User: Which surface of cytochrome C from Sinimarinibacterium sp. CAU 1509 does this minibinder cover?

Target: MRALTMLIRFSRLALLSAGLCAVSIGTAAAEQKQFPVDPTWQAECGSCHVAYPPQLLPAASWDRIFATLGDHFGSDATLDPAVAADLLRYAQTHAGRAANPAPLRITETRWFRHEHDEVPMATWQRKAIGSPANCAACHRQADTGDFSERGIRIPR

Starting binder: MAEDVEKMSDEEVKRIVAEILSDPAVTDRLIEIAEKSPEFKKLAQRLKKMLRAYRNNPEIVLTQAAVNRKLIADILRVAEEEAA

Computed backbone of the complex, before any changes:
Amino acid sequence: MRALTMLIRFSRLALLSAGLCAVSIGTAAAEQKQFPVDPTWQAECGSCHVAYPPQLLPAASWDRIFATLGDHFGSDATLDPAVAADLLRYAQTHAGRAANPAPLRITETRWFRHEHDEVPMATWQRKAIGSPANCAACHRQADTGDFSERGIRIPR
Amino acid sequence: MAEDVEKMSDEEVKRIVAEILSDPAVTDRLIEIAEKSPEFKKLAQRLKKMLRAYRNNPEIVLTQAAVNRKLIADILRVAEEEAA
Repeated sequence: MRALTMLIRFSRLALLSAGLCAVSIGTAAAEQKQFPVDPTWQAECGSCHVAYPPQLLPAASWDRIFATLGDHFGSDATLDPAVAADLLRYAQTHAGRAANPAPLRITETRWFRHEHDEVPMATWQRKAIGSPANCAACHRQADTGDFSERGIRIPR
Repeated sequence: MAEDVEKMSDEEVKRIVAEILSDPAVTDRLIEIAEKSPEFKKLAQRLKKMLRAYRNNPEIVLTQAAVNRKLIADILRVAEEEAA
């Protein structure tokens, strides 16, 4: 089961830490998926969905997203040019690893598919979730940058 | 109403936001009022974007509304000014 696999991965991290130092069992029990929160990024990119951490896409993906804000996945997300320039710089500074091709959707990244491949389609289709892009439906502390397994609650 | 948003359940916030965003006349009026107020001018731009996003991905927008309660409180404050 995927949830059990996540717990096993979490436990294995703690066990590896215990092999080096017994004290680290407690701290290694949580897989660290905490991202910094920039207030401007949150305010400008978090009105309609969680303000996705820039680390979740490569810099080239952010370049393309900001170049096409007028048609942002079917919506107009156009920003004041000065604000957009500052936010693009922020995204480029904090971007994730390069990828070729660089995906425009976080849900199309290899790491996203790998981390969520245990989630059955029926779960994504639950009314309270609706889409794999609805991170905040399960990551209950996503607005504070916390995407750790501790913060997961999957709605029924 | 706006002051009570923090006390509401997620379900109640989602219902209120869905009622607003599902009615173009209400949404357009709120945008019009917000555009005239220096305090709410940026909110008007966000409302325009939220309306389009809601039509495409309603549950994502509603989930974020339940999390982003300051934004919803501001929307309700604009609505209260209309009623005044």

Reply: It covers a patch of loops edged by short stretches of helix, mainly using its own fourth and fifth helices. All structures and binding outcomes here come from computational prediction, not measurement. Each candidate carries mutations in the binder and is compared with the template, the best design so far.

User: What happens with lysine 42 to glutamate plus glutamine 64 to phenylalanine?

Reply: The pair scores far below the template, and no reliable binding arrangement emerges. In the template, Lys42 forms a salt bridge with the target's Glu44, and Gln64 hydrogen-bonds to the target backbone at Gly46 and Val50. Glutamate would bring like charges together and phenylalanine cannot make those bonds, so either could be responsible.

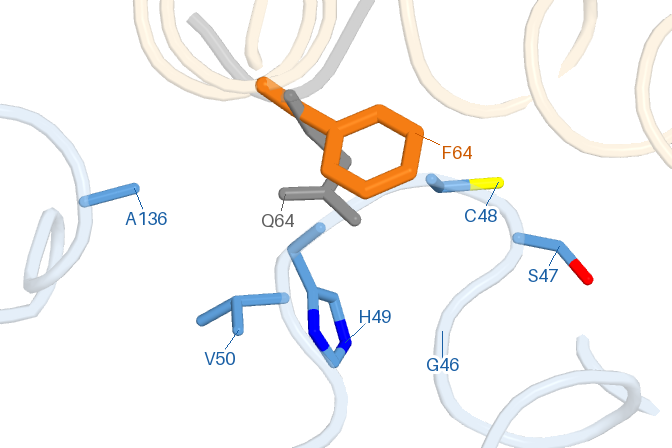
Glutamine 64 to phenylalanine near target Gly46 through Val50, with the old side chain gray, the new one orange and target residues blue. Each close-up shows one of several predicted models, with close polar atoms joined by dashes; the description keeps to bonds found in a majority of the models.

User: And valine 67 to leucine?

Reply: Predicted affinity is essentially unchanged. Both side chains rest against the target's Asp143, so the extra carbon seems to add little. A salt bridge between binder Arg52 and target Asp76 disappears, and the template stays.

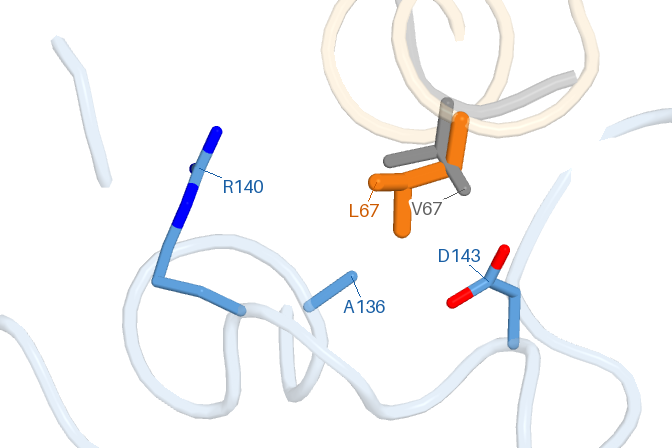
Valine 67 to leucine beside target Ala136, Arg140 and Asp143.

User: What about valine 61 to asparagine?

Reply: It is predicted to impair binding severely. Val61, in the fifth helix, sits against the target's Cys48, while the mutant cannot be placed with confidence. That spot may need valine's particular shape as well as its nonpolar surface.

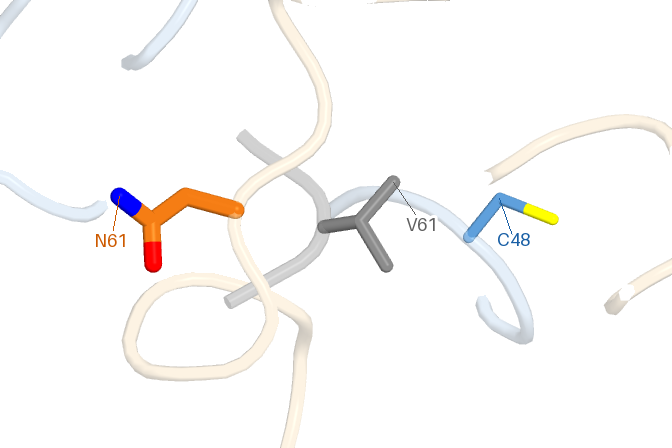
Valine 61 to asparagine next to target Cys48.

User: How does lysine 49 to phenylalanine fare with glutamate 59 to aspartate?

Reply: The predicted effect is strongly negative, and the complex becomes uncertain. Lys49 lies along target Ala77 and hydrogen-bonds to the backbone of target Thr78, which a phenyl ring cannot do. Glu59 reaches the target's Lys127 and Ala128, where aspartate may fall short. Their shares of the loss cannot be separated here.

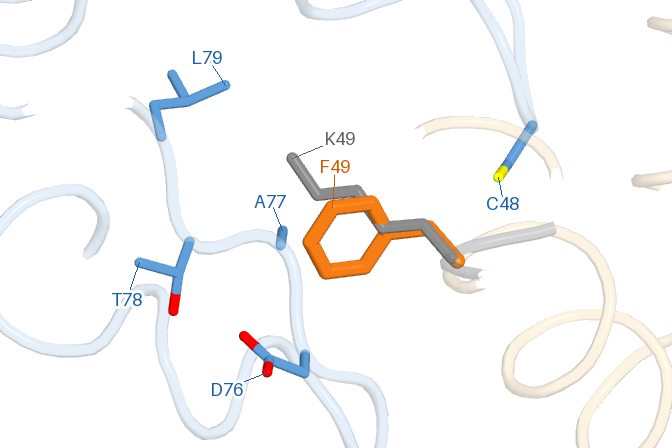
Lysine 49 to phenylalanine, laid onto the template's pose, near target Asp76 through Leu79.

User: Suppose we take lysine 49 to arginine and alanine 53 to glycine?

Reply: This candidate scores above the template and replaces it. Arg49 gives up the bond to target Thr78 but keeps target Ala77, adds target Leu79, and engages target Glu44 through a salt bridge and a backbone hydrogen bond. Gly53 only grazes the target's Cys48, where alanine made firm contact. Elsewhere, binder Arg52 and Asn56 gain bonds to the target backbone, while binder Lys42 and Met50 lose contacts. Arginine's reach and multiple donors could explain the gain, but glycine may contribute too.

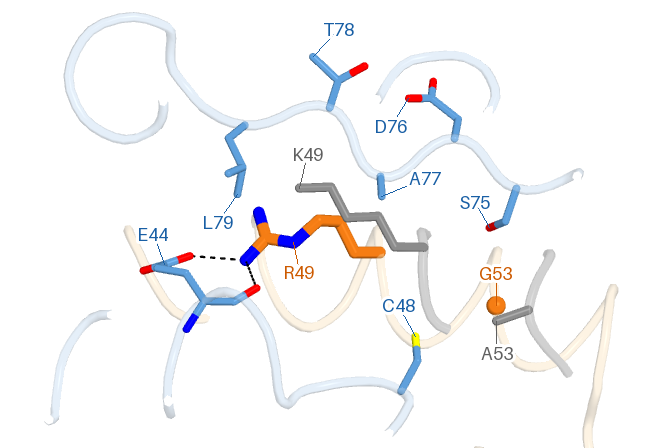
Lysine 49 to arginine and alanine 53 to glycine, with target Glu44, Cys48 and Ser75 through Leu79.

User: What does glutamate 59 to aspartate do alongside glutamine 64 to methionine?

Reply: Predicted affinity is much lower, with no dependable placement of the binder. The template's Gln64 bonds to the target backbone at Gly46, His49 and Val50, and methionine has similar length but no amide. Shortening Glu59 may also cost its contact with target Lys127 and Ala128.

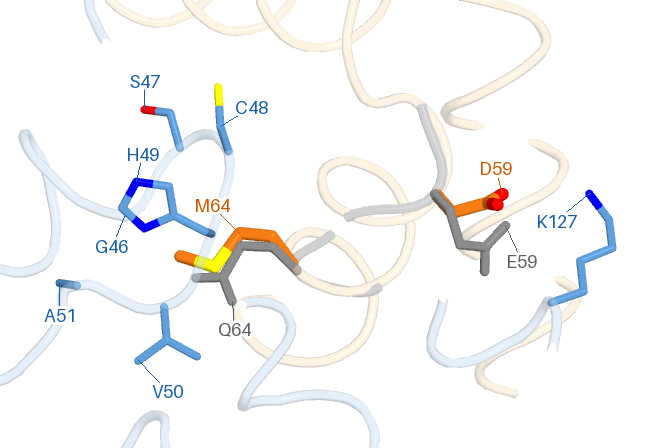
Glutamine 64 to methionine and glutamate 59 to aspartate, laid onto the template's pose, with target Gly46 through Ala51 and Lys127.

User: And arginine 49 to valine with glutamine 64 to histidine?

Reply: That is far inferior by the score, and the binding mode is unresolved. Valine lacks the length and charge with which Arg49 engages target Glu44. Histidine can hydrogen-bond, but its ring may not meet the target backbone as glutamine does.

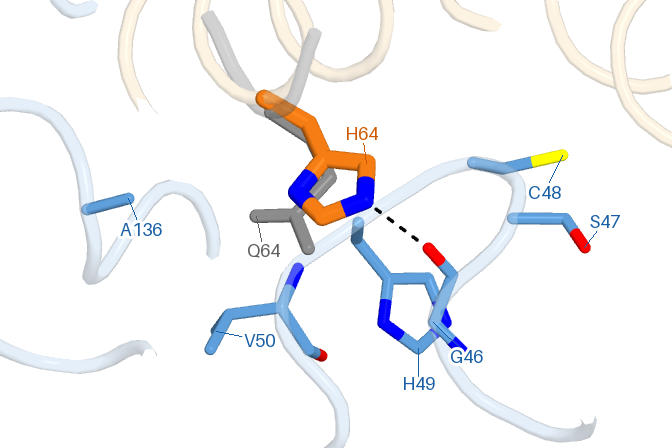
Glutamine 64 to histidine beside target Gly46 through Val50.

User: How about glutamine 64 to tyrosine and leucine 71 to phenylalanine?

Reply: Together they are predicted to impair binding greatly. Tyr64 spreads over the target loop and bonds to its Gly46 backbone, but the bonds to target His49 and Val50 are gone. Phe71, in the sixth helix, loses leucine's steady contact with target Ser47, and binder Arg46 loses its salt bridge to target Glu44. Broader contact at position 64 apparently cannot offset these losses.

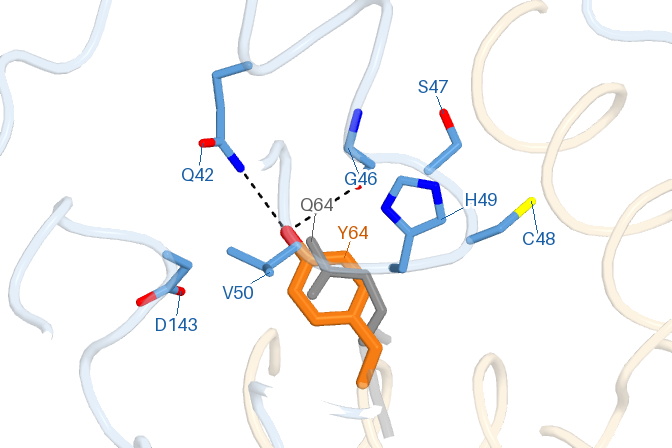
Glutamine 64 to tyrosine with target Gln42, Gly46 through Val50 and Asp143.

User: What is the effect of glutamate 59 to aspartate alone?

Reply: The predicted effect is negative. Asp59 no longer reaches the target's Lys127 and Ala128, and only brushes its Asn134. The charge is the same, so the shorter side chain is the likely cause. The drop is smaller than in the earlier pairs containing this mutation, suggesting that their other mutations also hurt.

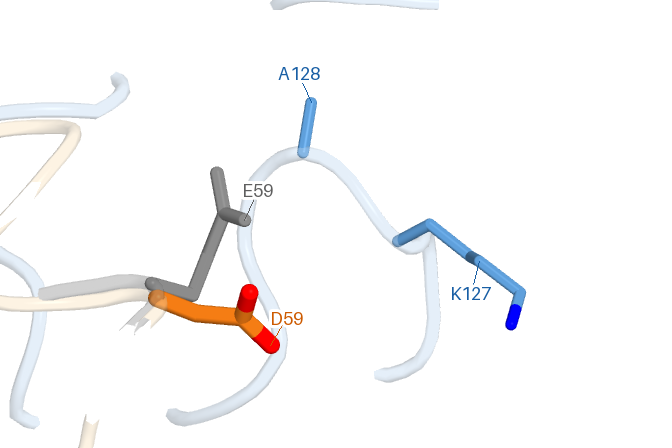
Glutamate 59 to aspartate near target Lys127 and Ala128.

User: And arginine 52 to serine?

Reply: It is superior by the score and becomes the template. Like arginine, Ser52 touches the target's Asp76 and hydrogen-bonds to its backbone. Binder Asn56 gains a bond to target Ser75, while binder Arg46 leaves target Ala43. A small side chain may make the same bond with less flexibility to give up.

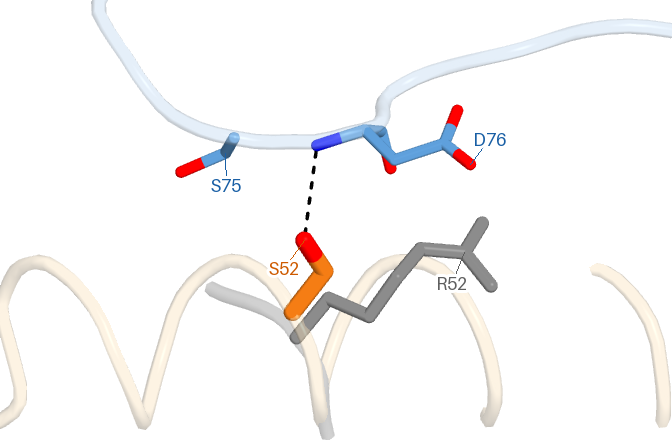
Arginine 52 to serine beside target Ser75 and Asp76.

User: What if serine 52 goes to alanine?

Reply: Predicted affinity is lower, so serine stays. Ala52 loses the hydrogen bond and hardly meets the target's Ser75 and Asp76. A backbone bond between binder Val61 and target Cys48 also goes. Small size alone seems insufficient, since serine and arginine both offer a donor that alanine lacks.

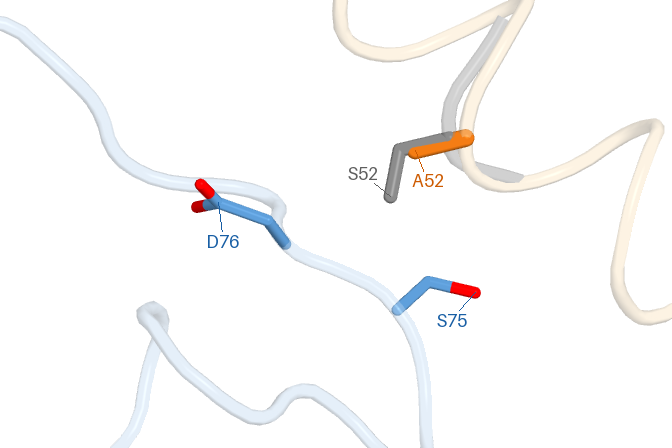
Serine 52 to alanine beside target Ser75 and Asp76.

User: How does arginine 46 to lysine do with glutamine 64 to glutamate?

Reply: The candidate scores far below the template. Binder Lys46 trades the salt bridge with target Glu44 for contact and a backbone bond with target Ala43. Glu64 keeps the bond to target Val50 but loses those to target Gly46 and His49. Glutamate has glutamine's shape without its donor group, a plausible cause, though the mutations are not separated.

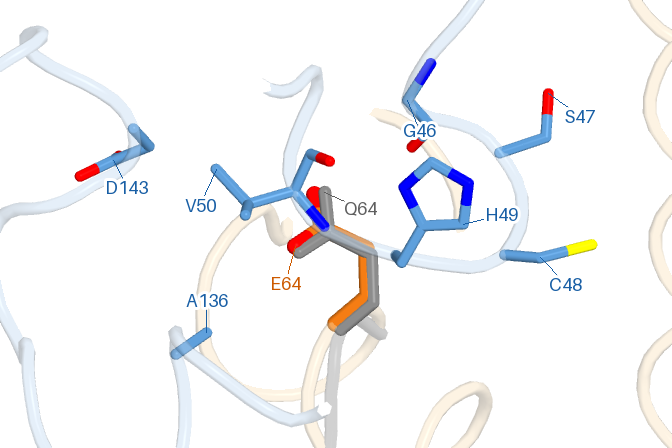
Glutamine 64 to glutamate against target Gly46 through Val50.

User: And valine 61 to methionine with glutamine 64 to serine?

Reply: Their predicted effect is strongly negative. Met61 still touches target Cys48, but their backbone-to-backbone bond is lost and the binder shifts. Ser64 loses glutamine's bonds and only skims target Val50. Serine is probably too short, and methionine may be too long.

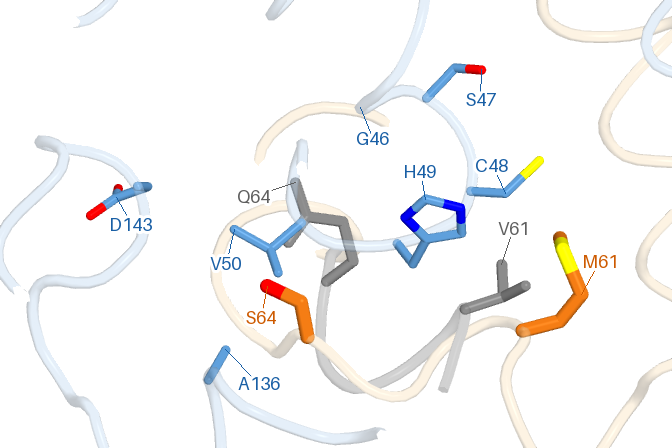
Glutamine 64 to serine and valine 61 to methionine near target Gly46 through Val50.

User: What about glutamine 64 to methionine by itself?

Reply: Predicted affinity falls sharply, and no trustworthy complex forms. This isolates position 64: a side chain of similar length is not enough. The amide's bonds to the target backbone at Gly46, His49 and Val50 are probably what matters.

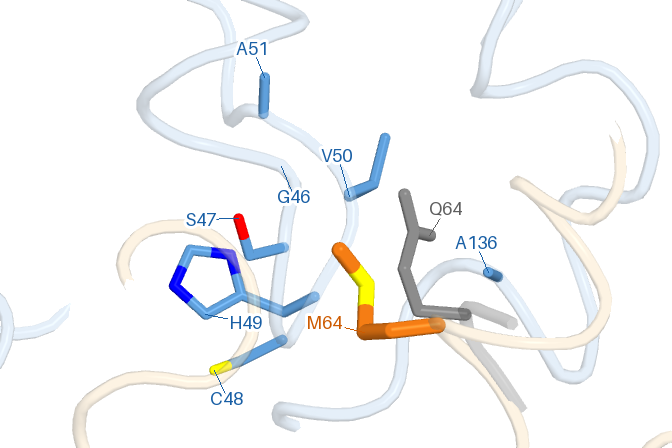
Glutamine 64 to methionine, laid onto the template's pose, beside target Gly46 through Ala51.

User: How does threonine 63 to phenylalanine compare?

Reply: It scores about level with the template, which is kept. Phe63 covers the same target residues, Asn134, Ala136 and Ala137, without threonine's hydrogen bond to Asn134. The ring's larger surface may compensate for that and for losses elsewhere, including the salt bridge from binder Asp10 to target Arg140.

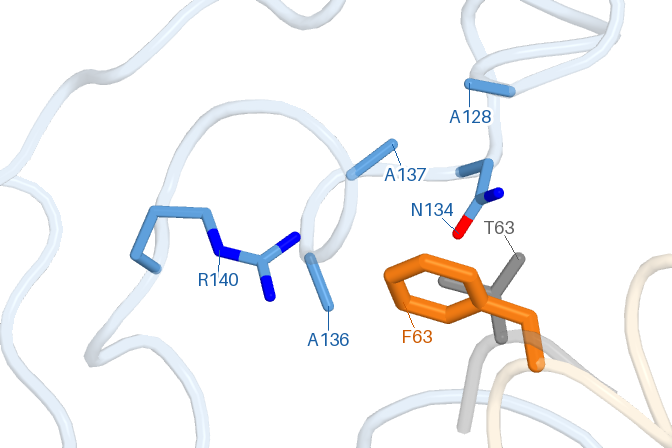
Threonine 63 to phenylalanine near target Asn134, Ala136 and Ala137.

User: And valine 61 to leucine?

Reply: It is far inferior by the score, leaving the binder's position in doubt. Val61 nestles against target Cys48, with their backbones hydrogen-bonded. Leucine is also nonpolar, so greasiness is not enough. Considering asparagine and methionine too, this close approach seems to call for valine's short, branched shape.

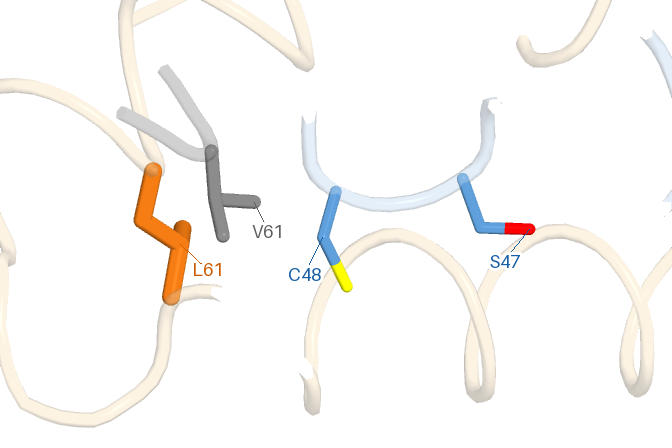
Valine 61 to leucine, laid onto the template's pose, near target Ser47 and Cys48.

User: What comes of arginine 46 to isoleucine plus glutamate 59 to isoleucine?

Reply: The pair is predicted to improve binding and becomes the template. Binder Ile46 gives up the salt bridge to target Glu44 and lightly touches target Ala43 and Ser47, while Ile59 contacts target Gly130 instead of Lys127. Binder Lys42 regains its bridge to Glu44, and binder Met50 meets Ser47. Less crowding of positive charges or the new nonpolar contact could help, but neither mutation can be credited alone.

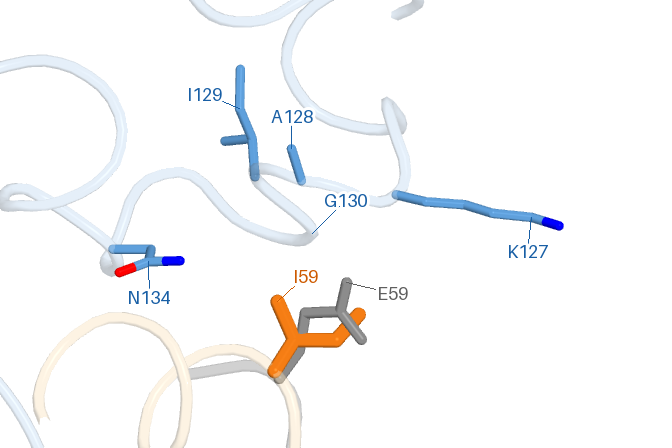
Glutamate 59 to isoleucine near target Lys127 through Gly130 and Asn134.

User: And isoleucine 46 to asparagine with arginine 49 to tyrosine?

Reply: Predicted affinity is far lower. Binder Asn46 makes only glancing contact with target Ser47. Tyr49 keeps target Ala77 and bonds to the backbone of target Thr78, but loses target Leu79 and the salt bridge to Glu44. Binder Gln64 also loses its bond to target His49. The missing charge at position 49 is a reasonable suspect, though asparagine may share the blame.

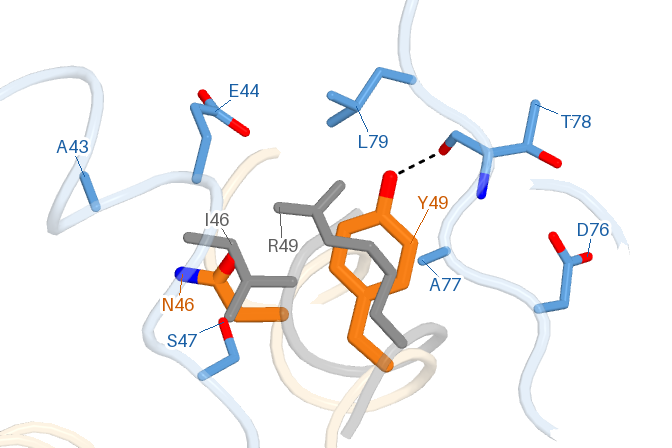
Arginine 49 to tyrosine and isoleucine 46 to asparagine, with target Ala43, Glu44, Ser47 and Asp76 through Leu79.

User: Which design is best overall?

Reply: It is the template carrying Ile46, Arg49, Ser52, Gly53 and Ile59. It scores far above the starting binder, and its interface is predicted with confidence.

Final binder: MAEDVEKMSDEEVKRIVAEILSDPAVTDRLIEIAEKSPEFKKLAQILKRMLSGYRNNPIIVLTQAAVNRKLIADILRVAEEEAA

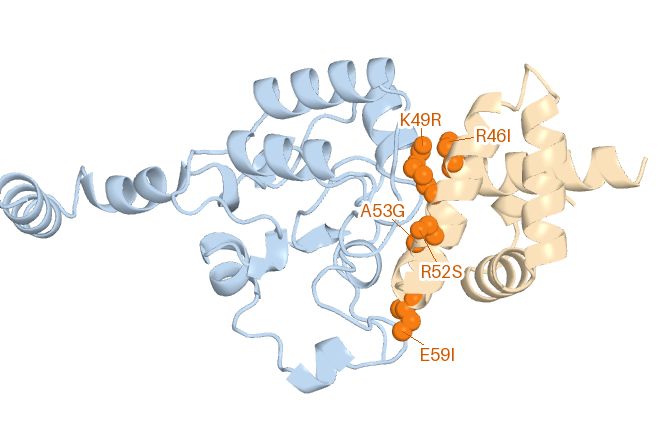
The whole final complex, with the target pale blue, the binder pale orange and side chains that differ from the start as orange spheres.

User: So what does this target want from a binder?

Reply: The predictions favor a close fit to the target loop from Gly46 to Val50, with binder Gln64 bonding to its backbone and binder Val61 against its Cys48. Along the binder's fourth helix, they favor positive Lys42 and Arg49 facing target Glu44, and a small donor, Ser52, at target Asp76, with Asn56 bonding nearby. The binder's Gly53 is supported only together with Arg49, and Ile46 and Ile59 only as a pair. Binder positions 63 and 67 tolerate the larger nonpolar side chains tried, without gain.

The predictions argue against replacing binder Gln64 or Val61, even conservatively, and against aspartate at 59 or alanine at 52. Reversing the charge at 42 or removing it at 49 also looks risky, though those mutations appear only in combination.